Client: My target is a bacterial HicA family toxin from a type II toxin-antitoxin system: MGRRRIWKPRQVIRALRRLGFTQDRKRGKGDHIWFYKQVICLGSEKHTITTMIDPGVDDIPHSTMGYILDALALDDERFYKAYKGKYTEEMYEEYLLTVPKKRLLPPAMRR

The starting binder is this nanobody: QVQLQESGGGLVQAGGSLRLSCAASGNTSSIIETGWYRQAPGKEREFVAAIFIGGDTYYADSVKGRFTISRDNAKNTVYLQMNSLKPEDTAVYYCASNMGFYWGQGTQVTVSS

The predicted pose of the binder on its target:
Amino acid sequence: MGRRRIWKPRQVIRALRRLGFTQDRKRGKGDHIWFYKQVICLGSEKHTITTMIDPGVDDIPHSTMGYILDALALDDERFYKAYKGKYTEEMYEEYLLTVPKKRLLPPAMRR
Amino acid sequence: QVQLQESGGGLVQAGGSLRLSCAASGNTSSIIETGWYRQAPGKEREFVAAIFIGGDTYYADSVKGRFTISRDNAKNTVYLQMNSLKPEDTAVYYCASNMGFYWGQGTQVTVSS
């Protein structure tokens, strides 16, 4: 039994959309769904946050959910509030103004 | 569903320049990021540069100020302008999209002293 909630793909998609992410509308058959958001982060720096999900799984594995949340610089609770409509895109954007761009980069791009 | 084809590699003397191209085909509207990676013999593949759908660009410290990544959306092509080339830039250069979900075959760049 995990100590964290179990996420389904449709819940993650809803949360991402409510946080203002753009979904790739022309994905190929069987492909992962890619999401992106152009944001302003600490120091007024511009960045594109990206993430993806496999819509074909019943439940998103805990480790995968960890990677998604890390890419967004969010915790499970705020992301769930986004899913419920309680944590808004505006709140997320305001929070990101405090987040260093380096924190949002994929690990491969941090050198 | 996305195919990437690199071109523009070759042999160049130190201090010289090359321009690499990465032409994308297939479902190109699904591309949100395109980047360049390189791998020298006996070394791990390393990040070089990336450009995102919003136009923001990122560079490895080793190439900042010498390399410029750019995009021509009409041609579905991403370019890497490599100036002030050094022997340590010698590697196979790979184009990749969506943080390595799609890869090209690579193009050899050799910088002679």

How does it sit?

Consultant: The structures and outcomes here are predictions, with no measurements behind them. Numbering runs sequentially along each chain and follows no antibody scheme.

The binder's Ile32 in CDR1 and Asn98, Met99 and Phe101 in CDR3 gather around the target's Trp34. Binder Glu33, Phe47, Ala50 and Phe52 surround target Met109. In CDR2, Ile53 rests against target Tyr36, while Asp56 and Tyr58 hydrogen-bond to target Thr48 and His47, respectively. This design is our first reference, meaning the best so far, on which each variant is built and against which it is judged.

Client: Is D56Y+Y58F harmful or helpful?

Consultant: Very harmful, the predictions suggest. Binder Asp56 hydrogen-bonds to the backbone and side chain of target Thr48, and binder Tyr58 leans on target Lys101 and Leu105 while bonding to His47. The variant has no reliable pose. Losing the carboxylate and the hydroxyl could undo those bonds, but neither swap can be blamed alone.

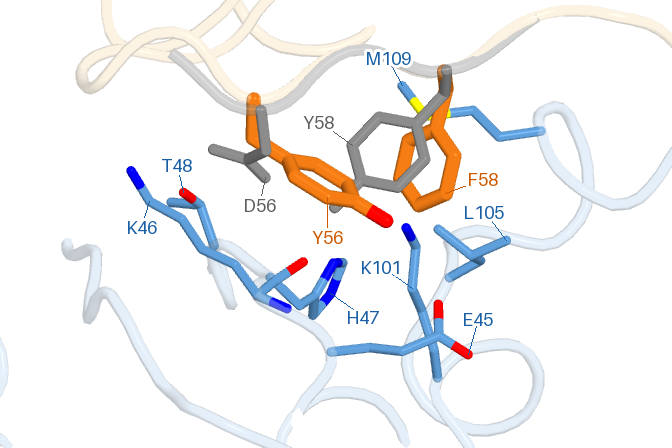
D56Y+Y58F is overlaid on the reference pose, with old side chains gray, new ones orange and target residues, including His47, Thr48 and Lys101, blue. These views use one predicted model apiece and draw its polar contacts as dashes; the discussion ignores those that don't recur across predictions.

Client: Is Y58Q harmful or helpful to the complex with the target?

Consultant: Harmful, by a large predicted margin. Glutamine can hydrogen-bond, but lacks the broad ring that lies against target Lys101 and Leu105. No convincing placement emerges, so I infer that polarity alone is insufficient here.

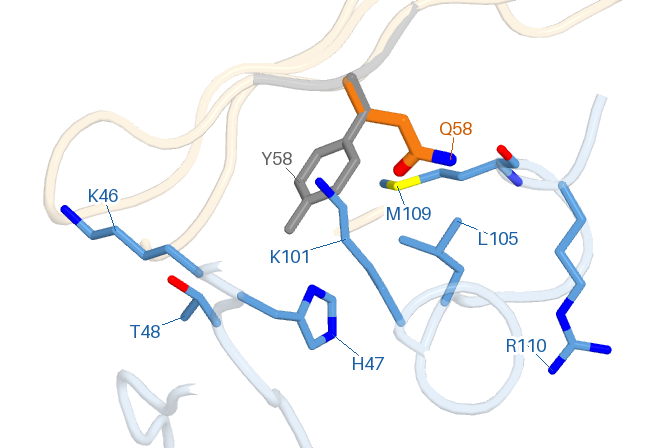
Y58Q is laid onto the reference pose beside target His47, Lys101 and Leu105.

Client: Weaker or stronger: the binder with N27S+N98T?

Consultant: Predicted to be much weaker. Binder Asn27 only grazes target Lys26, Arg27 and Gly28, whereas Asn98 sits against target Trp34. A branched threonine might fit poorly beside that ring, but the swaps come together and the new pose is uncertain.

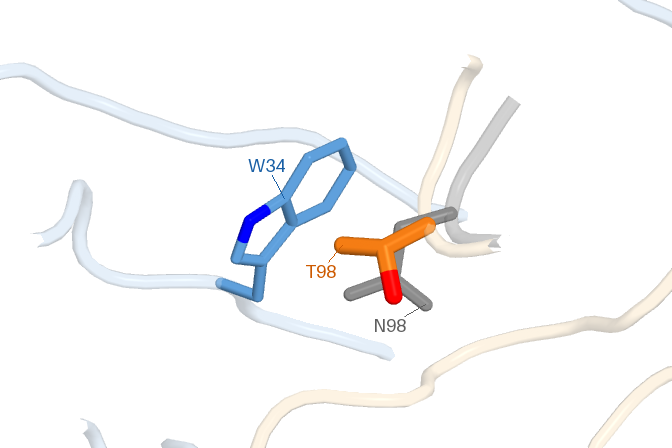
N98T is superimposed on the reference pose next to target Trp34.

Client: Is F101L harmful or helpful?

Consultant: Very harmful, going by the prediction. Binder Phe101 lies against target His32 and Trp34, and with leucine there is no dependable pose. Leucine is still hydrophobic, so these aromatic neighbours may need a flat ring as a partner.

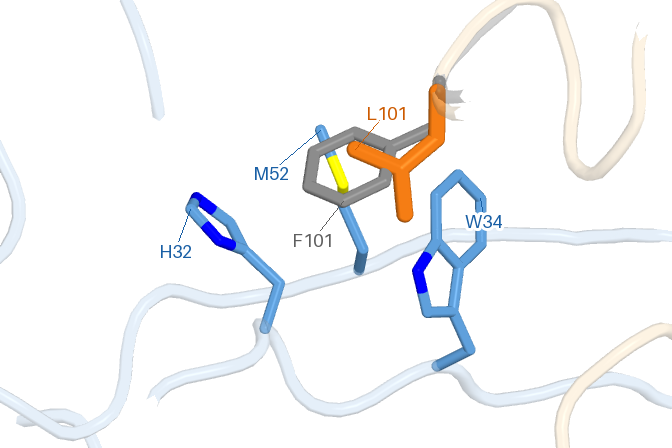
F101L is overlaid on the reference pose with target His32, Trp34 and Met52.

Client: Does Y58K+N98D harm or help the complex?

Consultant: It harms the modelled complex greatly. Lysine replaces the binder's ring near target Lys101, where like charges could repel, and aspartate brings a charge to the position touching target Trp34. Either could matter, and there is no trustworthy structure to consult.

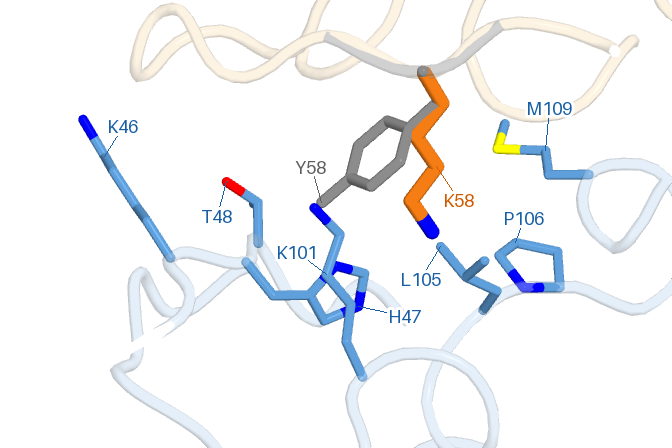
Y58K is placed on the reference pose near target His47, Lys101 and Leu105.

Client: Weaker or stronger with T28V?

Consultant: Neither, as computed, so the reference stays. Binder position 28 has no persistent target contact with either side chain. Binder Glu33 loses its contact with target Met109, at no evident cost.

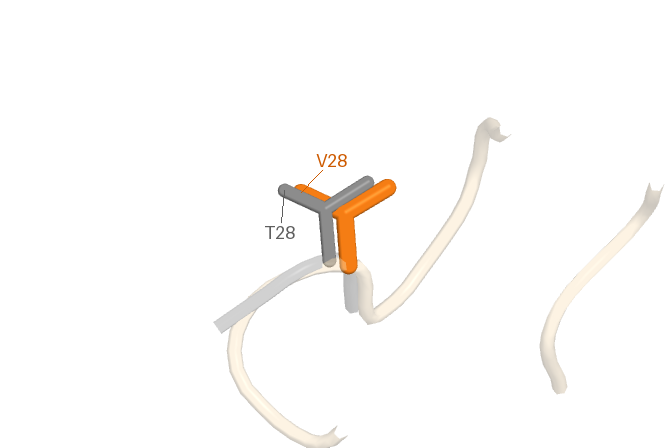
T28V is shown with no target residue close enough to draw.

Client: Is F52W harmful or helpful?

Consultant: Very harmful in the prediction. Binder Phe52 fits among target Thr48, Thr50 and Met109, and the variant cannot be placed with confidence. The larger indole may be too bulky for that space.

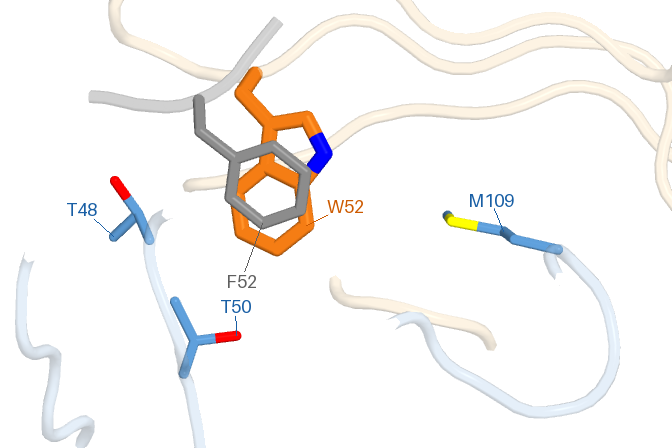
F52W appears with target Thr48, Thr50 and Met109.

Client: Is D56E harmful or helpful to the complex with the target?

Consultant: Helpful, with a large predicted gain, and this variant becomes the reference. Like aspartate, binder Glu56 touches target His47 and hydrogen-bonds to Thr48's backbone and side chain. Binder Phe52 loses contact with target Thr50, so the contacts don't explain the gain. Perhaps the extra methylene lets the same bonds form with less strain.

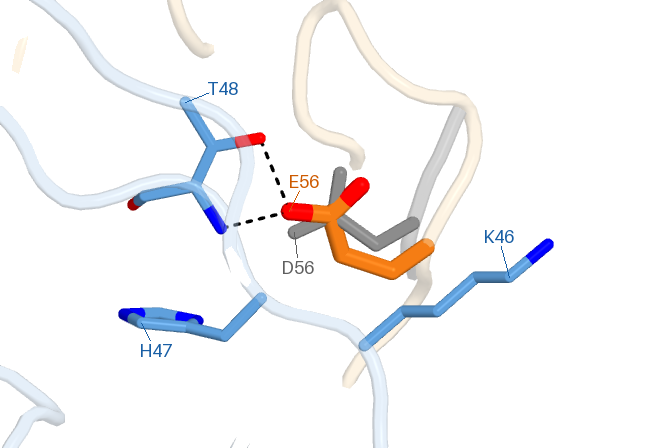
D56E appears beside target Lys46, His47 and Thr48.

Client: Weaker or stronger: the binder with E33L+F101L?

Consultant: Expected to be far weaker. In the reference, binder Glu33 meets target Met109, and binder Phe101 meets target His32, Trp34 and Met52. The variant's pose is unresolved. F101L is damaging alone in the starting design and may suffice here, leaving the effect of E33L unknown.

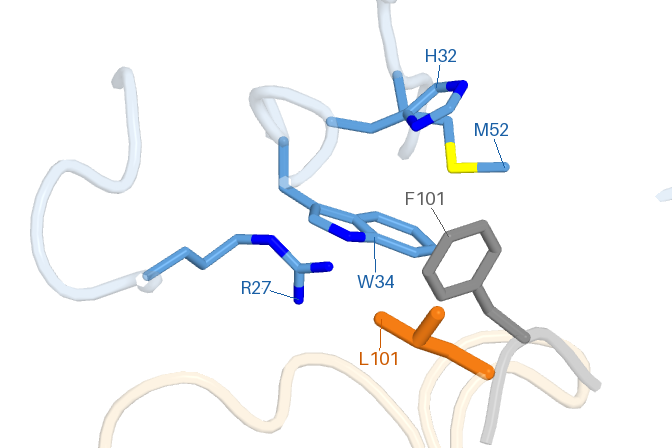
F101L is shown among target Arg27, His32, Trp34 and Met52.

Client: Is E56W harmful or helpful?

Consultant: Very harmful, by the computed result. Tryptophan removes the carboxylate that bonds to target Thr48, and no credible pose remains. Together with the tyrosine variant, this suggests that binder position 56 suits an acidic hydrogen-bond acceptor better than a large ring.

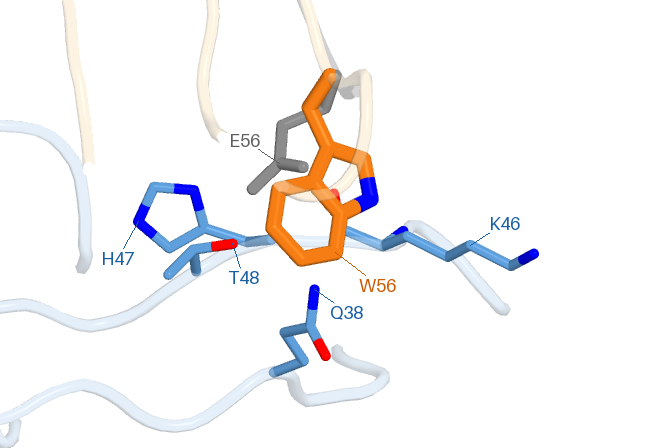
E56W is overlaid on the reference pose near target Gln38, His47 and Thr48.

Client: Does M99L harm or help the complex?

Consultant: It helps, the predictions say, and joins D56E in the reference. Just before this swap, binder Met99 touches target Thr50 and Pro106, and leucine keeps those contacts. Binder Tyr58 also gains packing against target His47. The less flexible leucine may seat the loop better, though that is an inference.

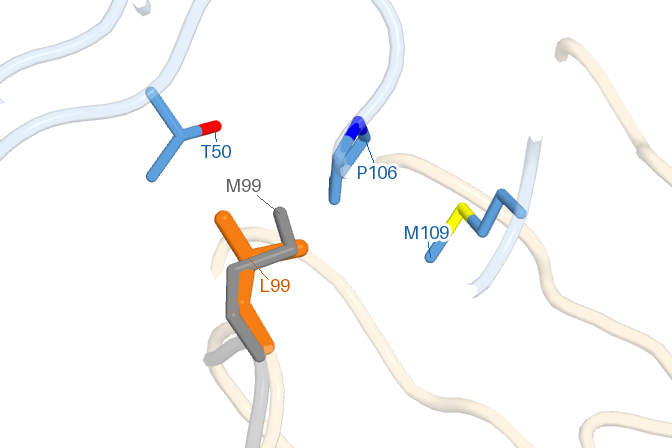
M99L appears with target Thr50, Pro106 and Met109.

Client: Weaker or stronger: this reference with T28V?

Consultant: Neither; predicted binding is about the same, and the swap is left out. Once again, neither threonine nor valine makes lasting contact with the target, which probably explains the indifference.

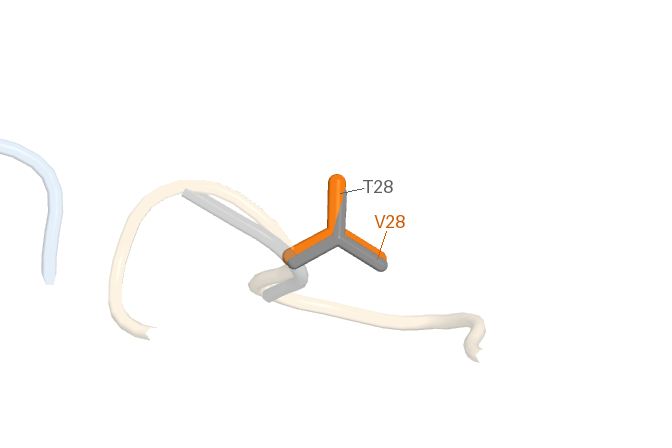
T28V is drawn without target residues, as none lies near enough.

Client: Is Y58R harmful or helpful?

Consultant: Very harmful, as modelled. Binder Tyr58 bonds to target His47 and nestles against His47, Lys101 and Leu105, while arginine yields no reliable placement. Like glutamine and lysine, it offers a flexible polar chain that probably cannot stand in for a rigid phenol.

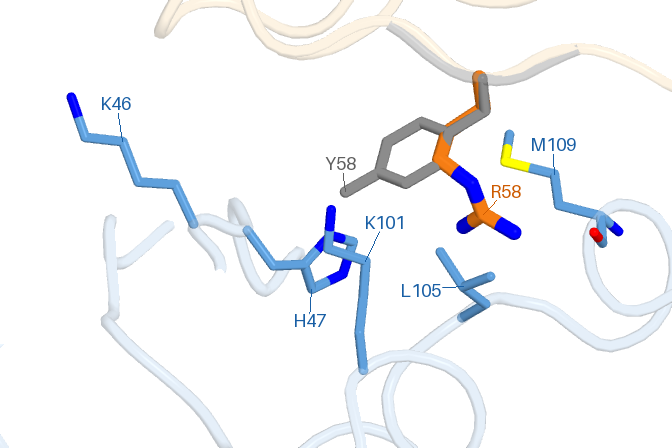
Y58R is laid onto the reference pose beside target His47, Lys101 and Leu105.

Client: Is G54A harmful or helpful to the complex with the target?

Consultant: Harmful, with a large predicted loss. Binder Gly54 only brushes target Gln38 and Thr48. Alanine makes contact with Gln38, but binder Tyr58 loses its packing against target His47. Even a methyl may shift CDR2, or the loop may need a backbone shape that glycine adopts more easily.

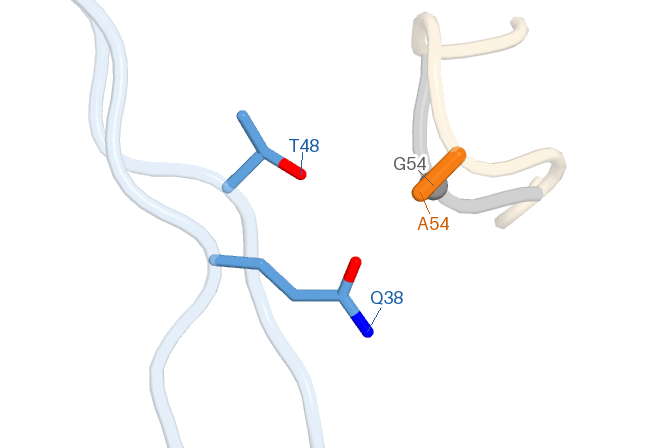
G54A is shown next to target Gln38 and Thr48.

Client: Weaker or stronger with G54L?

Consultant: Much weaker, by prediction. Leucine also reaches target Gln38, but binder Phe52, Glu56 and Tyr58 all stop packing against target His47. As with alanine, a new local contact seems to come at the expense of the rest of the loop.

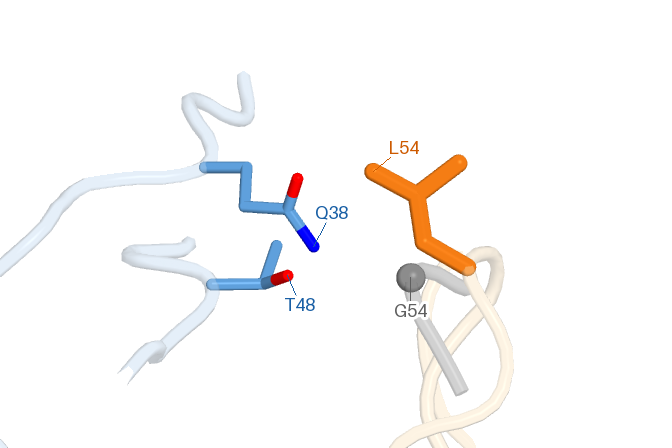
G54L appears beside target Gln38 and Thr48.

Client: Is S30I+I53L harmful or helpful?

Consultant: Helpful, according to the prediction, so both swaps enter the reference. Binder Ser30 hardly reaches target Asp24, whereas Ile30 rests against target Asp24 and Tyr36 and hydrogen-bonds to Asp24 through its own backbone. Binder Leu53 keeps isoleucine's contact with Tyr36. The added CDR1 contacts are a plausible cause, but neither swap is tested alone.

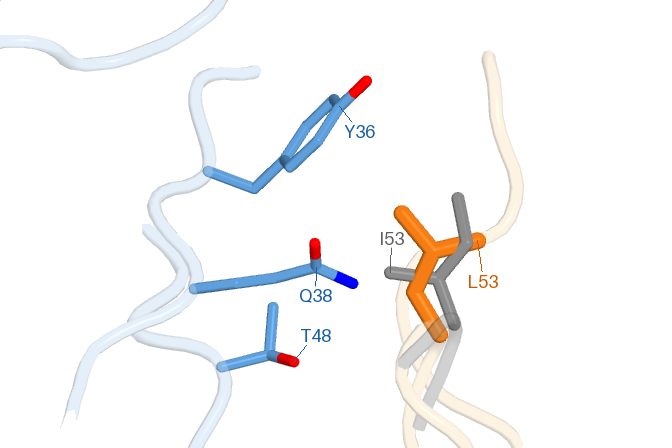
I53L is shown with target Tyr36, Gln38 and Thr48.

Client: Which design comes out best overall?

Consultant: The one carrying S30I+I53L+D56E+M99L, which is predicted to be far better than the start and has a confidently modelled interface: QVQLQESGGGLVQAGGSLRLSCAASGNTSIIIETGWYRQAPGKEREFVAAIFLGGETYYADSVKGRFTISRDNAKNTVYLQMNSLKPEDTAVYYCASNLGFYWGQGTQVTVSS

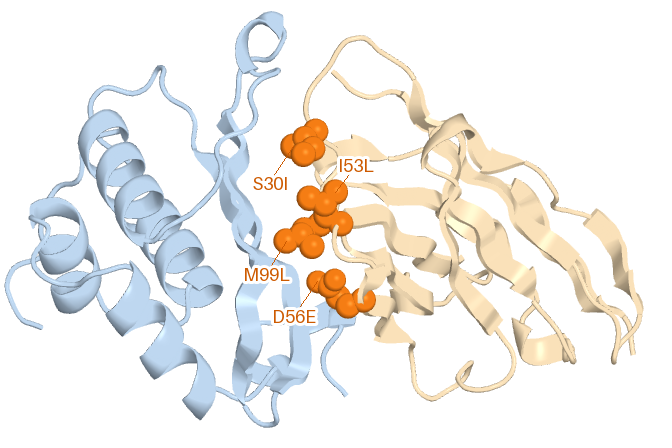
The whole final complex shows the target in pale blue and the binder in pale orange, with side chains that differ from the start as orange spheres.

Client: What does this target want from a binder?

Consultant: The predictions favor a CDR2 fitted closely to target His47 and Thr48. That means glutamate at binder position 56 for hydrogen bonding, tyrosine at 58 for both bonding and packing, phenylalanine at 52 reaching target Met109, and glycine at 54.

In CDR3 they favor aromatic Phe101 against target His32 and Trp34, and leucine at binder position 99 against target Thr50 and Pro106. Binder Asn98 is worth keeping, though it is only changed in paired swaps. Around target Tyr36, the favored design uses aliphatic side chains at binder positions 30, 32 and 53.

They argue against larger rings at binder positions 52 and 56, flexible polar replacements at 58, added bulk at 54 and leucine at 101. The predicted gains come from modest swaps that largely preserve existing contacts, and an extra contact can be a poor trade if it disturbs its neighbours.